The target is a DinB-like domain-containing protein from Imperialibacter, and the site poses a mixed chemical problem. A tryptophan sits at its centre, with prolines, leucines and an isoleucine nearby, so a binder needs greasy side chains to cover them. Around these lie many acidic residues and a few basic ones, so it also needs charges of the right sign in the right places. The binder was a small helical protein of 91 residues, which met this surface with its third and fourth helices.

Structures and outcomes alike were computed, not measured: each mutation's effect was inferred by comparing how a structure prediction model scored the interfaces.

Target sequence: MSWVEIVVSQLKDVYSGSPWYGKPVRTILWEIIPERVGERPDASSHSVFQLAQHMLTWRTFVVEQLNGNEAYKVPLNSEKDWSPSDQINTESWSALLEDFDDNQKILLDLIQRTSTDTFEKQVPGKSYDFKHLIEGIVHHDIYHAGQIVTTAKIVGTYLPSS
Starting binder sequence: GKISKEGIEELKKELEKFLEKVVNGELNEKEKEEIKERLEEKAKRVFPGHPAAIIYAFTLIKILKKSESLEEGKELIEIFVRYAFYLAEKQ

In silico complex, binder last:
């Protein structure tokens, strides 16, 4: 299997597939009680909304960079990286769910249409190539999905099984 | 207002029917939009006084309108229905 085939399969599985280790990201996000997505477990921890938006922002970085928008930046720890608490509501959560689904489609299509030589190129302004970046998105999804489930259970925003 | 469990079941059936038609290519864009608007009006009647549930339903309908996978769309419908029954039990 080519690297493209492997990473597309992993991105599909992590987001909306049937991964052996747990629930995929989309299932987790839809199992969040929408009215409470901005609740934080404490002042030093991010809310479910902030974690999900952060994941989407870095997926968007990948899309923009693969499309040649080298000027698109996500400064670490900026408000673009981590959304302010006062911007969180049911409407912005709804937009996030839809945007995440749209991003998944765009990202997969873009990876499959991109010349394979591109993946060996250094990401502008970074010390790593596109291959490393894209593989990192798979890991980043898993890493933050675990945080989302734990955060949601602590604050009581995860939909009960029954 | 009260959430009707019968209303939830009826909405579920209509969402599943819409998804099937979308995935099977049976609707043009105008027809998809007309059915979407009808489903949105039904969601308002099923969830009186629950604006977050109505917004959630609207988001689901938008995603189903674009869906290419019957299985994935059905999963989202089932999660939404679990949320709807959760609200009905809490009222």
């Amino acid at each position: 299997m080519s690297w493209v085939e492997i990473v597309v399969s992993q991105l599909k599985d992590v987001y909306s597939g049937s991964p052996w280790y747990g629930k995929p990201v989309r299932t987790i996000l839809w199992e969040i009680i929408p009215e409470r997505v901005g609740e934080r477990p404490d002042a030093s921890s991010h809310s479910v909304f902030q974690l999900a938006q952060h994941m989407l922002t870095w997926r968007t970085f990948v899309v923009e960079q693969l499309n040649g928008n080298e000027a698109y930046k996500v400064p670490l720890n900026s408000e673009k990286d981590w959304s302010p608490s006062d911007q969180i509501n049911t409407e912005s959560w709804s937009a996030l769910l839809e945007d995440f689904d749209d991003n998944q489609k765009i990202l997969l299509d873009l990876i499959q249409r991109t010349s394979t030589d591109t993946f060996e190129k250094q990401v502008p302004g970074k010390s790593y190539d596109f291959k490393h970046l894209i593989e990192g998105i798979v890991h980043h999804d898993i890493y933050h999905a675990g945080q989302i489930v734990t955060t949601a259970k602590i604050v009581g925003t995860y939909l009960p099984s029954s | 207002g009260k959430i009707s469990k019968e209303g939830i079941e009826e909405l579920k059936k209509e969402l599943e029917k819409f998804l099937e038609k979308v995935v099977n290519g049976e609707l043009n864009e105008k027809e998809k939009e007309e059915i979407k608007e009808r489903l949105e009006e039904k969601a308002k009647r099923v969830f009186p006084g629950h604006p977050a549930a109505i917004i959630y339903a609207f988001t689901l309908i938008k995603i189903l309108k674009k869906s290419e996978s019957l299985e994935e769309g059905k999963e989202l419908i089932e999660i939404f229905v679990r949320y709807a029954f959760y609200l009905a039990e809490k009222q």

In the starting model, the binder's third helix laid Tyr56, Thr59, Leu60 and Ile63 against the target's Trp30, while Ala52 and Ile55 touched Thr90. Lys62 and Lys66 formed salt bridges with the target's Glu98, and Lys66 formed another with Asp102. On the fourth helix, Leu76 and Ile79 also reached Trp30. Glu72 paired with the target's Arg26, and Arg82 with Glu31. Tyr83 and Tyr86 covered the target's Leu159, with Pro34 beside the first and Ile33 and Pro160 beside the second. This starting binder was the first template. Each mutant was compared with the template of its moment, and replaced it only if predicted to be better.

The first mutant carried two mutations, isoleucine 55 to tyrosine and isoleucine 79 to phenylalanine. Scoring of the pair against the target placed it, by prediction, far below the template, which stayed unchanged. In the template, Ile55 packed on the target's Thr90 and Glu91, and Ile79 on Thr27, Trp30 and Glu31. The mutant's binding arrangement could not be modelled with confidence, so no new contacts can be described. Both new side chains are bulkier than isoleucine, and crowding is a possible reason, but the pair does not show which mutation did the harm.

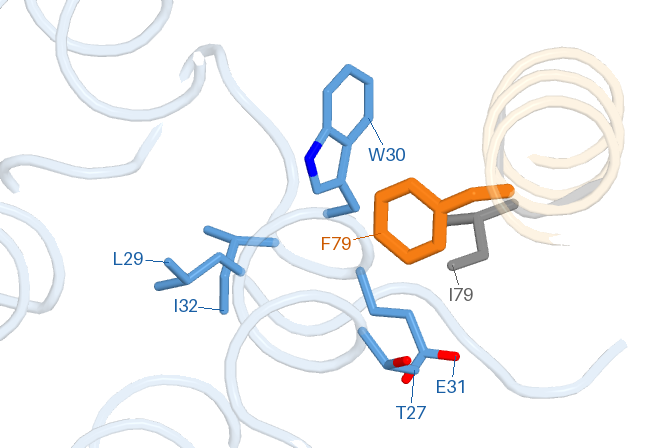
Isoleucine 79 to phenylalanine, laid onto the earlier design's pose, with the old side chain gray, the new one orange and target residues including Thr27, Trp30 and Glu31 blue. In every panel, a dashed line is a polar contact in that particular model; the text goes by what most predictions agree on, which may be fewer bonds.

Another mutant combined tyrosine 56 to phenylalanine with leucine 60 to glutamate. With both introduced, the predicted affinity of the binder for the target held steady, and the template was kept. Tyr56 had hydrogen-bonded to the backbone of the target's Trp30 and packed on Trp30 and Pro34. Phe56 lost the hydrogen bond, kept both packing contacts and added Leu97. Glu60 still lay against Trp30, as Leu60 had. The retained packing may explain the small net effect, though opposing effects of the two mutations could also have cancelled.

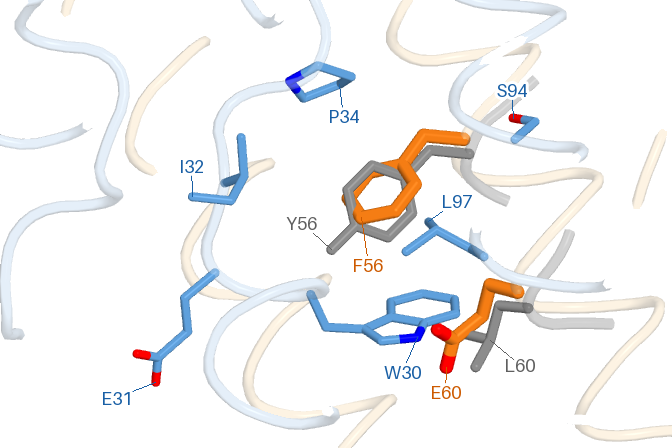
Tyrosine 56 to phenylalanine and leucine 60 to glutamate, shown near the target's Trp30, Pro34 and Leu97.

Leucine 60 to isoleucine was then paired with lysine 62 to asparagine. If the two were introduced together, binding to the target was predicted to weaken, so the template stood. Ile60 kept the contact with the target's Trp30. At position 62, a salt bridge with the target's Glu98 gave way to a hydrogen bond from the neutral asparagine. Elsewhere, Ile63 gained packing on Glu98 while Glu72 lost packing on Arg26. Losing a positive charge opposite an acid is a plausible cause, but the contribution of Ile60 was not separated.

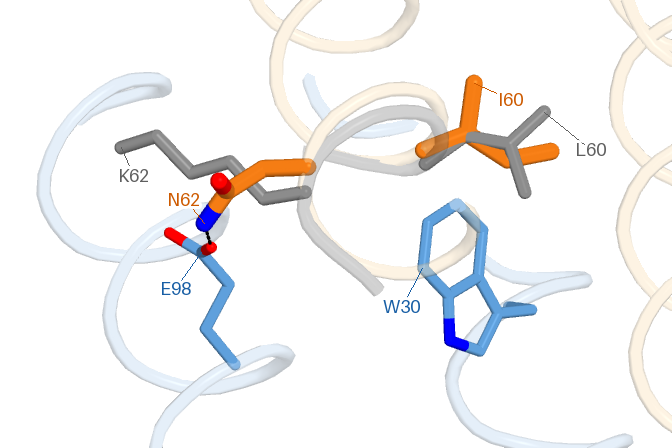
Leucine 60 to isoleucine and lysine 62 to asparagine, with the target's Trp30 and Glu98.

In the following mutant, isoleucine 35 became glutamate and tyrosine 56 became isoleucine. Introducing this pair was predicted to raise binding to the target, and the mutant became the new template. Residue 35, on the binder's second helix, had no steady contact with the target before or after. Ile56 gave up the tyrosine's hydrogen bond to the backbone of Trp30, but still packed on Trp30 and Pro34 and added Ser94. Arg82 also gained packing on the target's Ser162. A purely greasy side chain plausibly suits the surface at position 56, yet the gain cannot be assigned to either mutation alone.

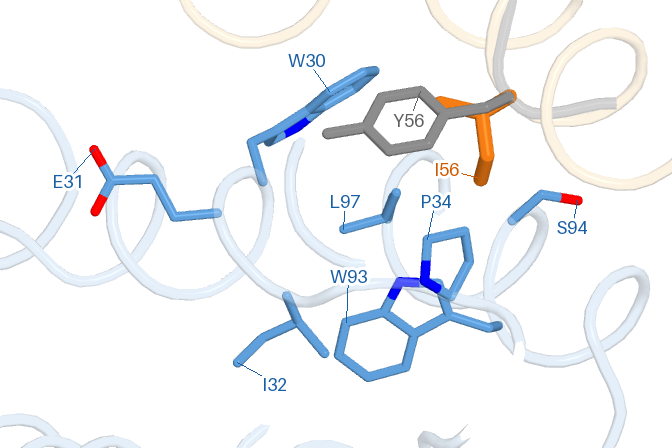
Tyrosine 56 to isoleucine, with the target's Trp30, Pro34 and Ser94 among the residues drawn.

With Glu35 and Ile56 now in the template, phenylalanine 58 was changed to lysine. The binder with Lys58 was expected to bind the target as avidly as the template, which was retained. Neither side chain made a steady contact with the target. That absence fits the lack of a predicted effect, even though the mutation swapped a large aromatic group for a charged one.

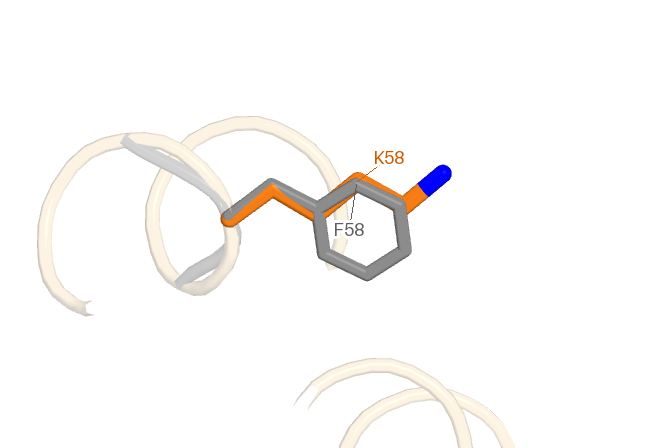
Phenylalanine 58 to lysine, at a position with no target residue close enough to be drawn.

Isoleucine 79 to phenylalanine returned, this time with tyrosine 86 to asparagine. Scoring of this pair against the target placed it, again by prediction, far below the template, which did not change. Ile79 had packed on the target's Thr27, Trp30 and Glu31, and Tyr86 on Ile33, Leu159 and Pro160. No dependable arrangement was modelled for the mutant. Asparagine is smaller and more polar than tyrosine, so it probably covers that greasy patch less well, but Phe79 may have contributed too.

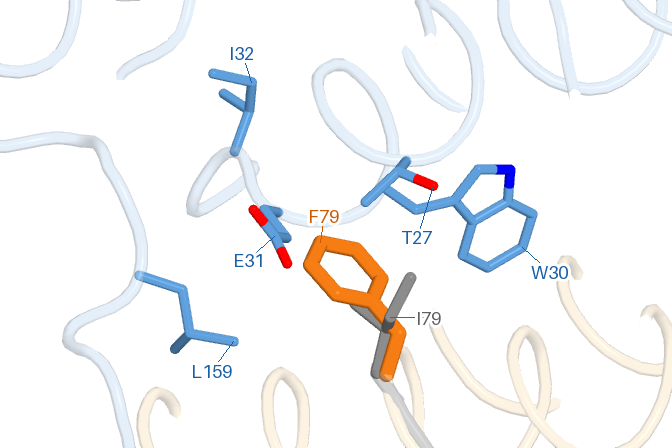
Isoleucine 79 to phenylalanine, laid onto the earlier design's pose beside the target's Thr27, Trp30 and Glu31.

A single mutation, isoleucine 61 to leucine, was tried on the same template. With Leu61 introduced, the predicted affinity of the binder for the target held steady, and the template was kept. Residue 61 made no steady contact with the target in either form, and the two side chains are alike in size and greasiness. Glu72 lost a hydrogen bond to the target's Ser16, with no visible penalty overall.

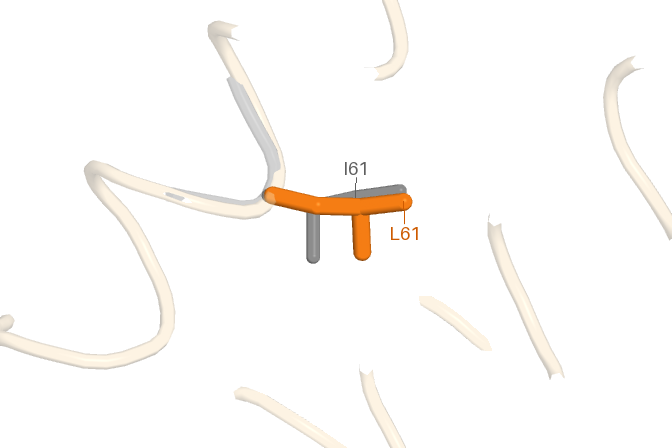
Isoleucine 61 to leucine, with no target residue close enough to be drawn.

Two lysines were introduced together, leucine 60 to lysine and tyrosine 83 to lysine. If both were present, binding to the target was predicted to weaken greatly, and the template remained. Leu60 had packed on the target's Trp30, while Tyr83 had packed on Pro34 and Leu159 and hydrogen-bonded to Glu35. The mutant's placement on the target was too uncertain to interpret. Replacing two packing side chains with charged ones probably cost greasy contact, but how the loss divides between them is unknown.

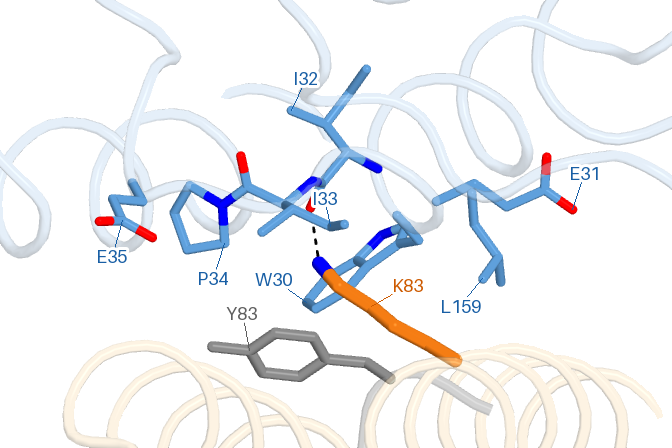
Tyrosine 83 to lysine, with the target's Pro34, Glu35 and Leu159 among the residues drawn.

Isoleucine 63 to phenylalanine was tested alone. Introducing it was predicted to raise binding to the target, and Phe63 joined Glu35 and Ile56 in the template. Ile63 had packed on the target's Trp30 and Asp101; Phe63 kept both and added Leu97 and Glu98. Thr59 exchanged packing on Ser94 for a hydrogen bond to it. There were costs: Ile56 lost packing on Trp30 and Ser94, and Lys66 came close to Lys105, which carries the same charge. The larger aromatic surface at position 63 probably outweighed them.

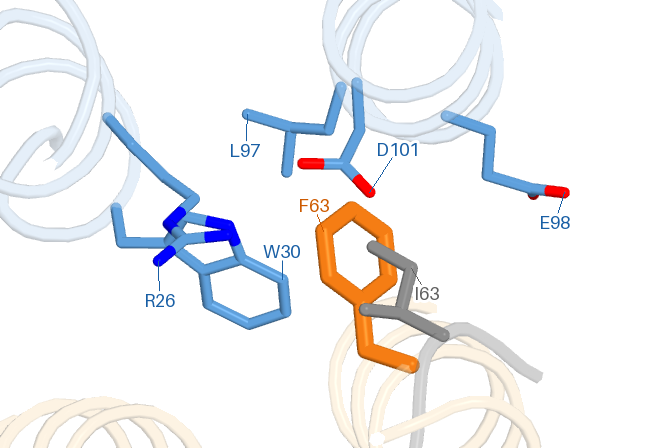
Isoleucine 63 to phenylalanine, with the target's Trp30, Leu97, Glu98 and Asp101.

Leucine 87 to isoleucine altered the edge of the interface. The binder with Ile87 was expected to bind the target as avidly as the template, which stayed in place. Both side chains made only marginal contact with the target's Glu35. Ile56 regained packing on Trp30, without a clear predicted benefit. So conservative a swap at so slight a contact would be expected to matter little.

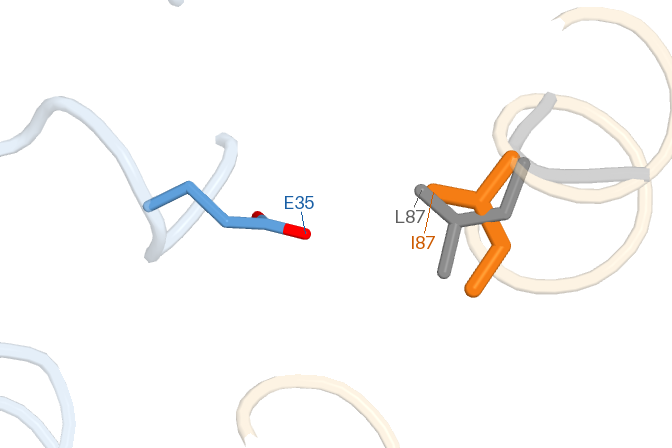
Leucine 87 to isoleucine, near the target's Glu35.

Alanine 52 to isoleucine was combined with phenylalanine 63 to tyrosine. Scoring of the pair against the target placed it below the template by prediction, and Ala52 and Phe63 were kept. Ile52 held the contacts with the target's Glu35 and Thr90 and added Pro34. Tyr63 turned to Arg26, packing on it and hydrogen-bonding to it, and kept Asp101 but lost Trp30, Leu97 and Glu98. The lost greasy contacts at position 63 are a likely reason, although Ile52 was not tested separately.

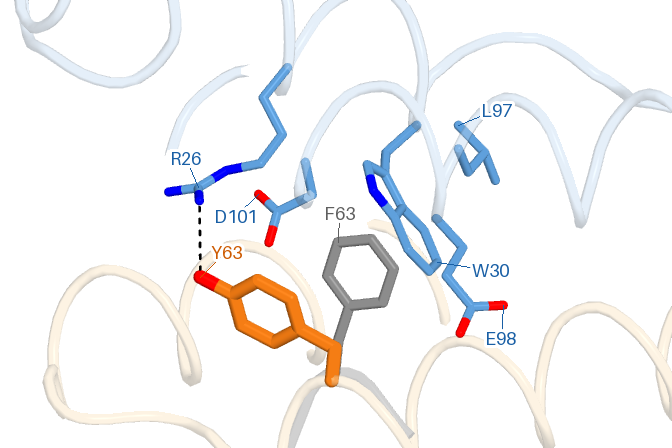
Phenylalanine 63 to tyrosine, with the target's Arg26, Trp30, Leu97 and Asp101 among the residues drawn.

Glutamate 72 to aspartate shortened an acidic side chain. With Asp72 introduced, the predicted affinity of the binder for the target held steady, and the template was unchanged. The salt bridge with the target's Arg26 survived, and Asp72 also packed on that arginine. Keeping the negative charge probably explains the tolerance.

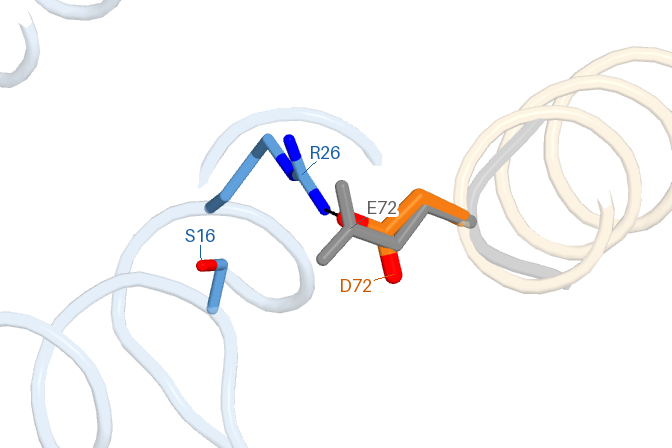
Glutamate 72 to aspartate, with the target's Ser16 and Arg26.

Another double mutant paired alanine 52 to leucine with tyrosine 86 to methionine. If both were introduced, binding to the target was predicted to weaken greatly, so the template was kept. Ala52 had packed on the target's Glu35 and Thr90, and Tyr86 on Ile33, Leu159 and Pro160. The modelled arrangement was again unreliable. Greater bulk at 52 or the loss of an aromatic ring at 86 could be responsible; the contacts do not decide between them.

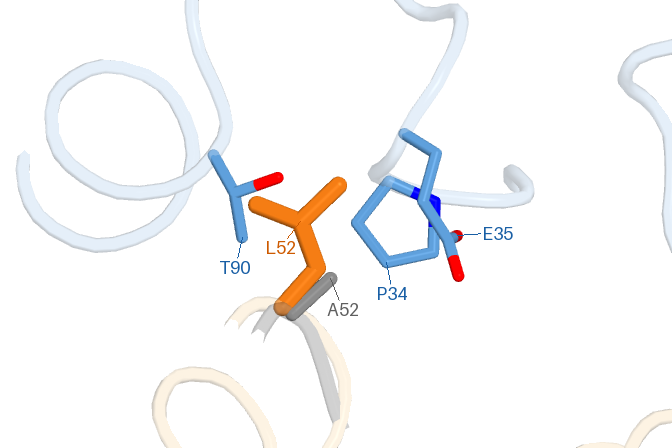
Alanine 52 to leucine, laid onto the earlier design's pose beside the target's Pro34, Glu35 and Thr90.

Glutamate 75 to leucine removed a charge from the fourth helix. Introducing it was predicted to leave binding to the target intact, and the template did not change. Glu75 had hydrogen-bonded to the target's Thr27, whereas Leu75 made only slight contact there. Ile56 packed on Trp30 once more, which may have offset the lost hydrogen bond.

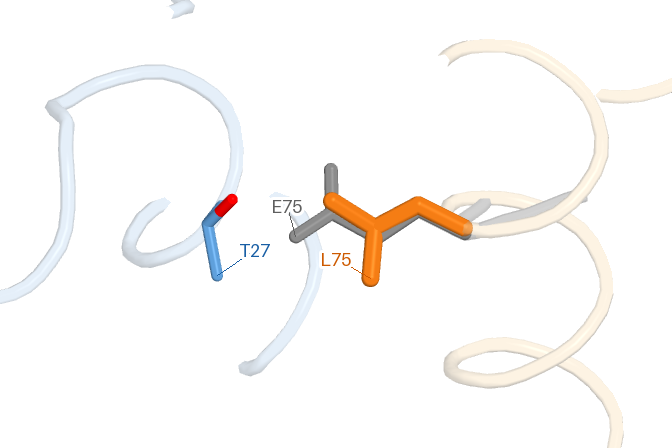
Glutamate 75 to leucine, with the target's Thr27.

Leucine 60 to arginine was tested alone. The binder with Arg60 was expected to bind the target less avidly than the template, which was retained. Leu60 had packed on the target's Trp30; Arg60 instead hydrogen-bonded to that residue's backbone. Phe63 lost packing on Leu97, and Ile79 lost packing on Thr27. The new hydrogen bond apparently did not make up for the lost greasy packing.

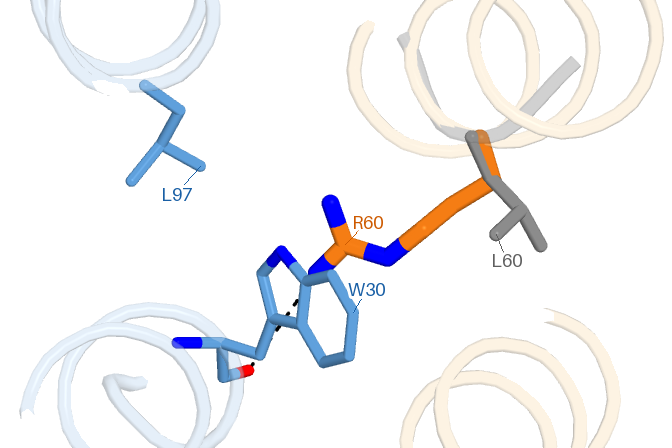
Leucine 60 to arginine, with the target's Trp30 and Leu97.

The overall best was therefore the template carrying Glu35, Ile56 and Phe63, predicted to bind far better than the starting binder.

Final binder sequence: GKISKEGIEELKKELEKFLEKVVNGELNEKEKEEEKERLEEKAKRVFPGHPAAIIIAFTLIKFLKKSESLEEGKELIEIFVRYAFYLAEKQ

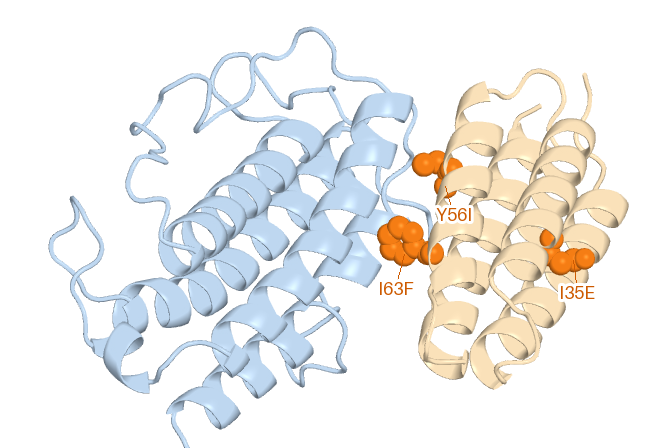
The whole final complex, with the target pale blue, the binder pale orange and the side chains that differ from the start as orange spheres.

For this target, the predictions favored a binder that covers Trp30 with greasy side chains and places charges around the rim. Position 63 gave the clearest lesson: phenylalanine improved on isoleucine by itself, while tyrosine appeared in a weaker pair. At position 56, isoleucine belonged to an improved pair, so a greasy residue is a reasonable choice, but not a proven cause. At position 60, leucine is the safer choice: arginine alone was unfavorable, and lysine appeared in a much weaker pair. Glutamate was tolerated alongside Phe56, where it still packed on Trp30, so charge there is not always harmful.

Around the rim, the predictions favored an acid at 72 to face the target's Arg26, and glutamate or aspartate served about equally. Lysine at 62 suits the acidic Glu98, though the evidence against asparagine came from a pair. Position 75 tolerated the loss of its charge, and positions 58, 61 and 87 offered little leverage in the changes tried.

More caution is due at Ile55, Ile79, Tyr83 and Tyr86. Changes there appeared only in pairs predicted to be far worse, so keeping them is prudent, even though no single culprit was isolated. The same doubt covers larger residues at Ala52. Overall, the predictions favored broad greasy contact at the centre and matched charges at the edge, and warned against trading packing on Trp30 for a lone hydrogen bond.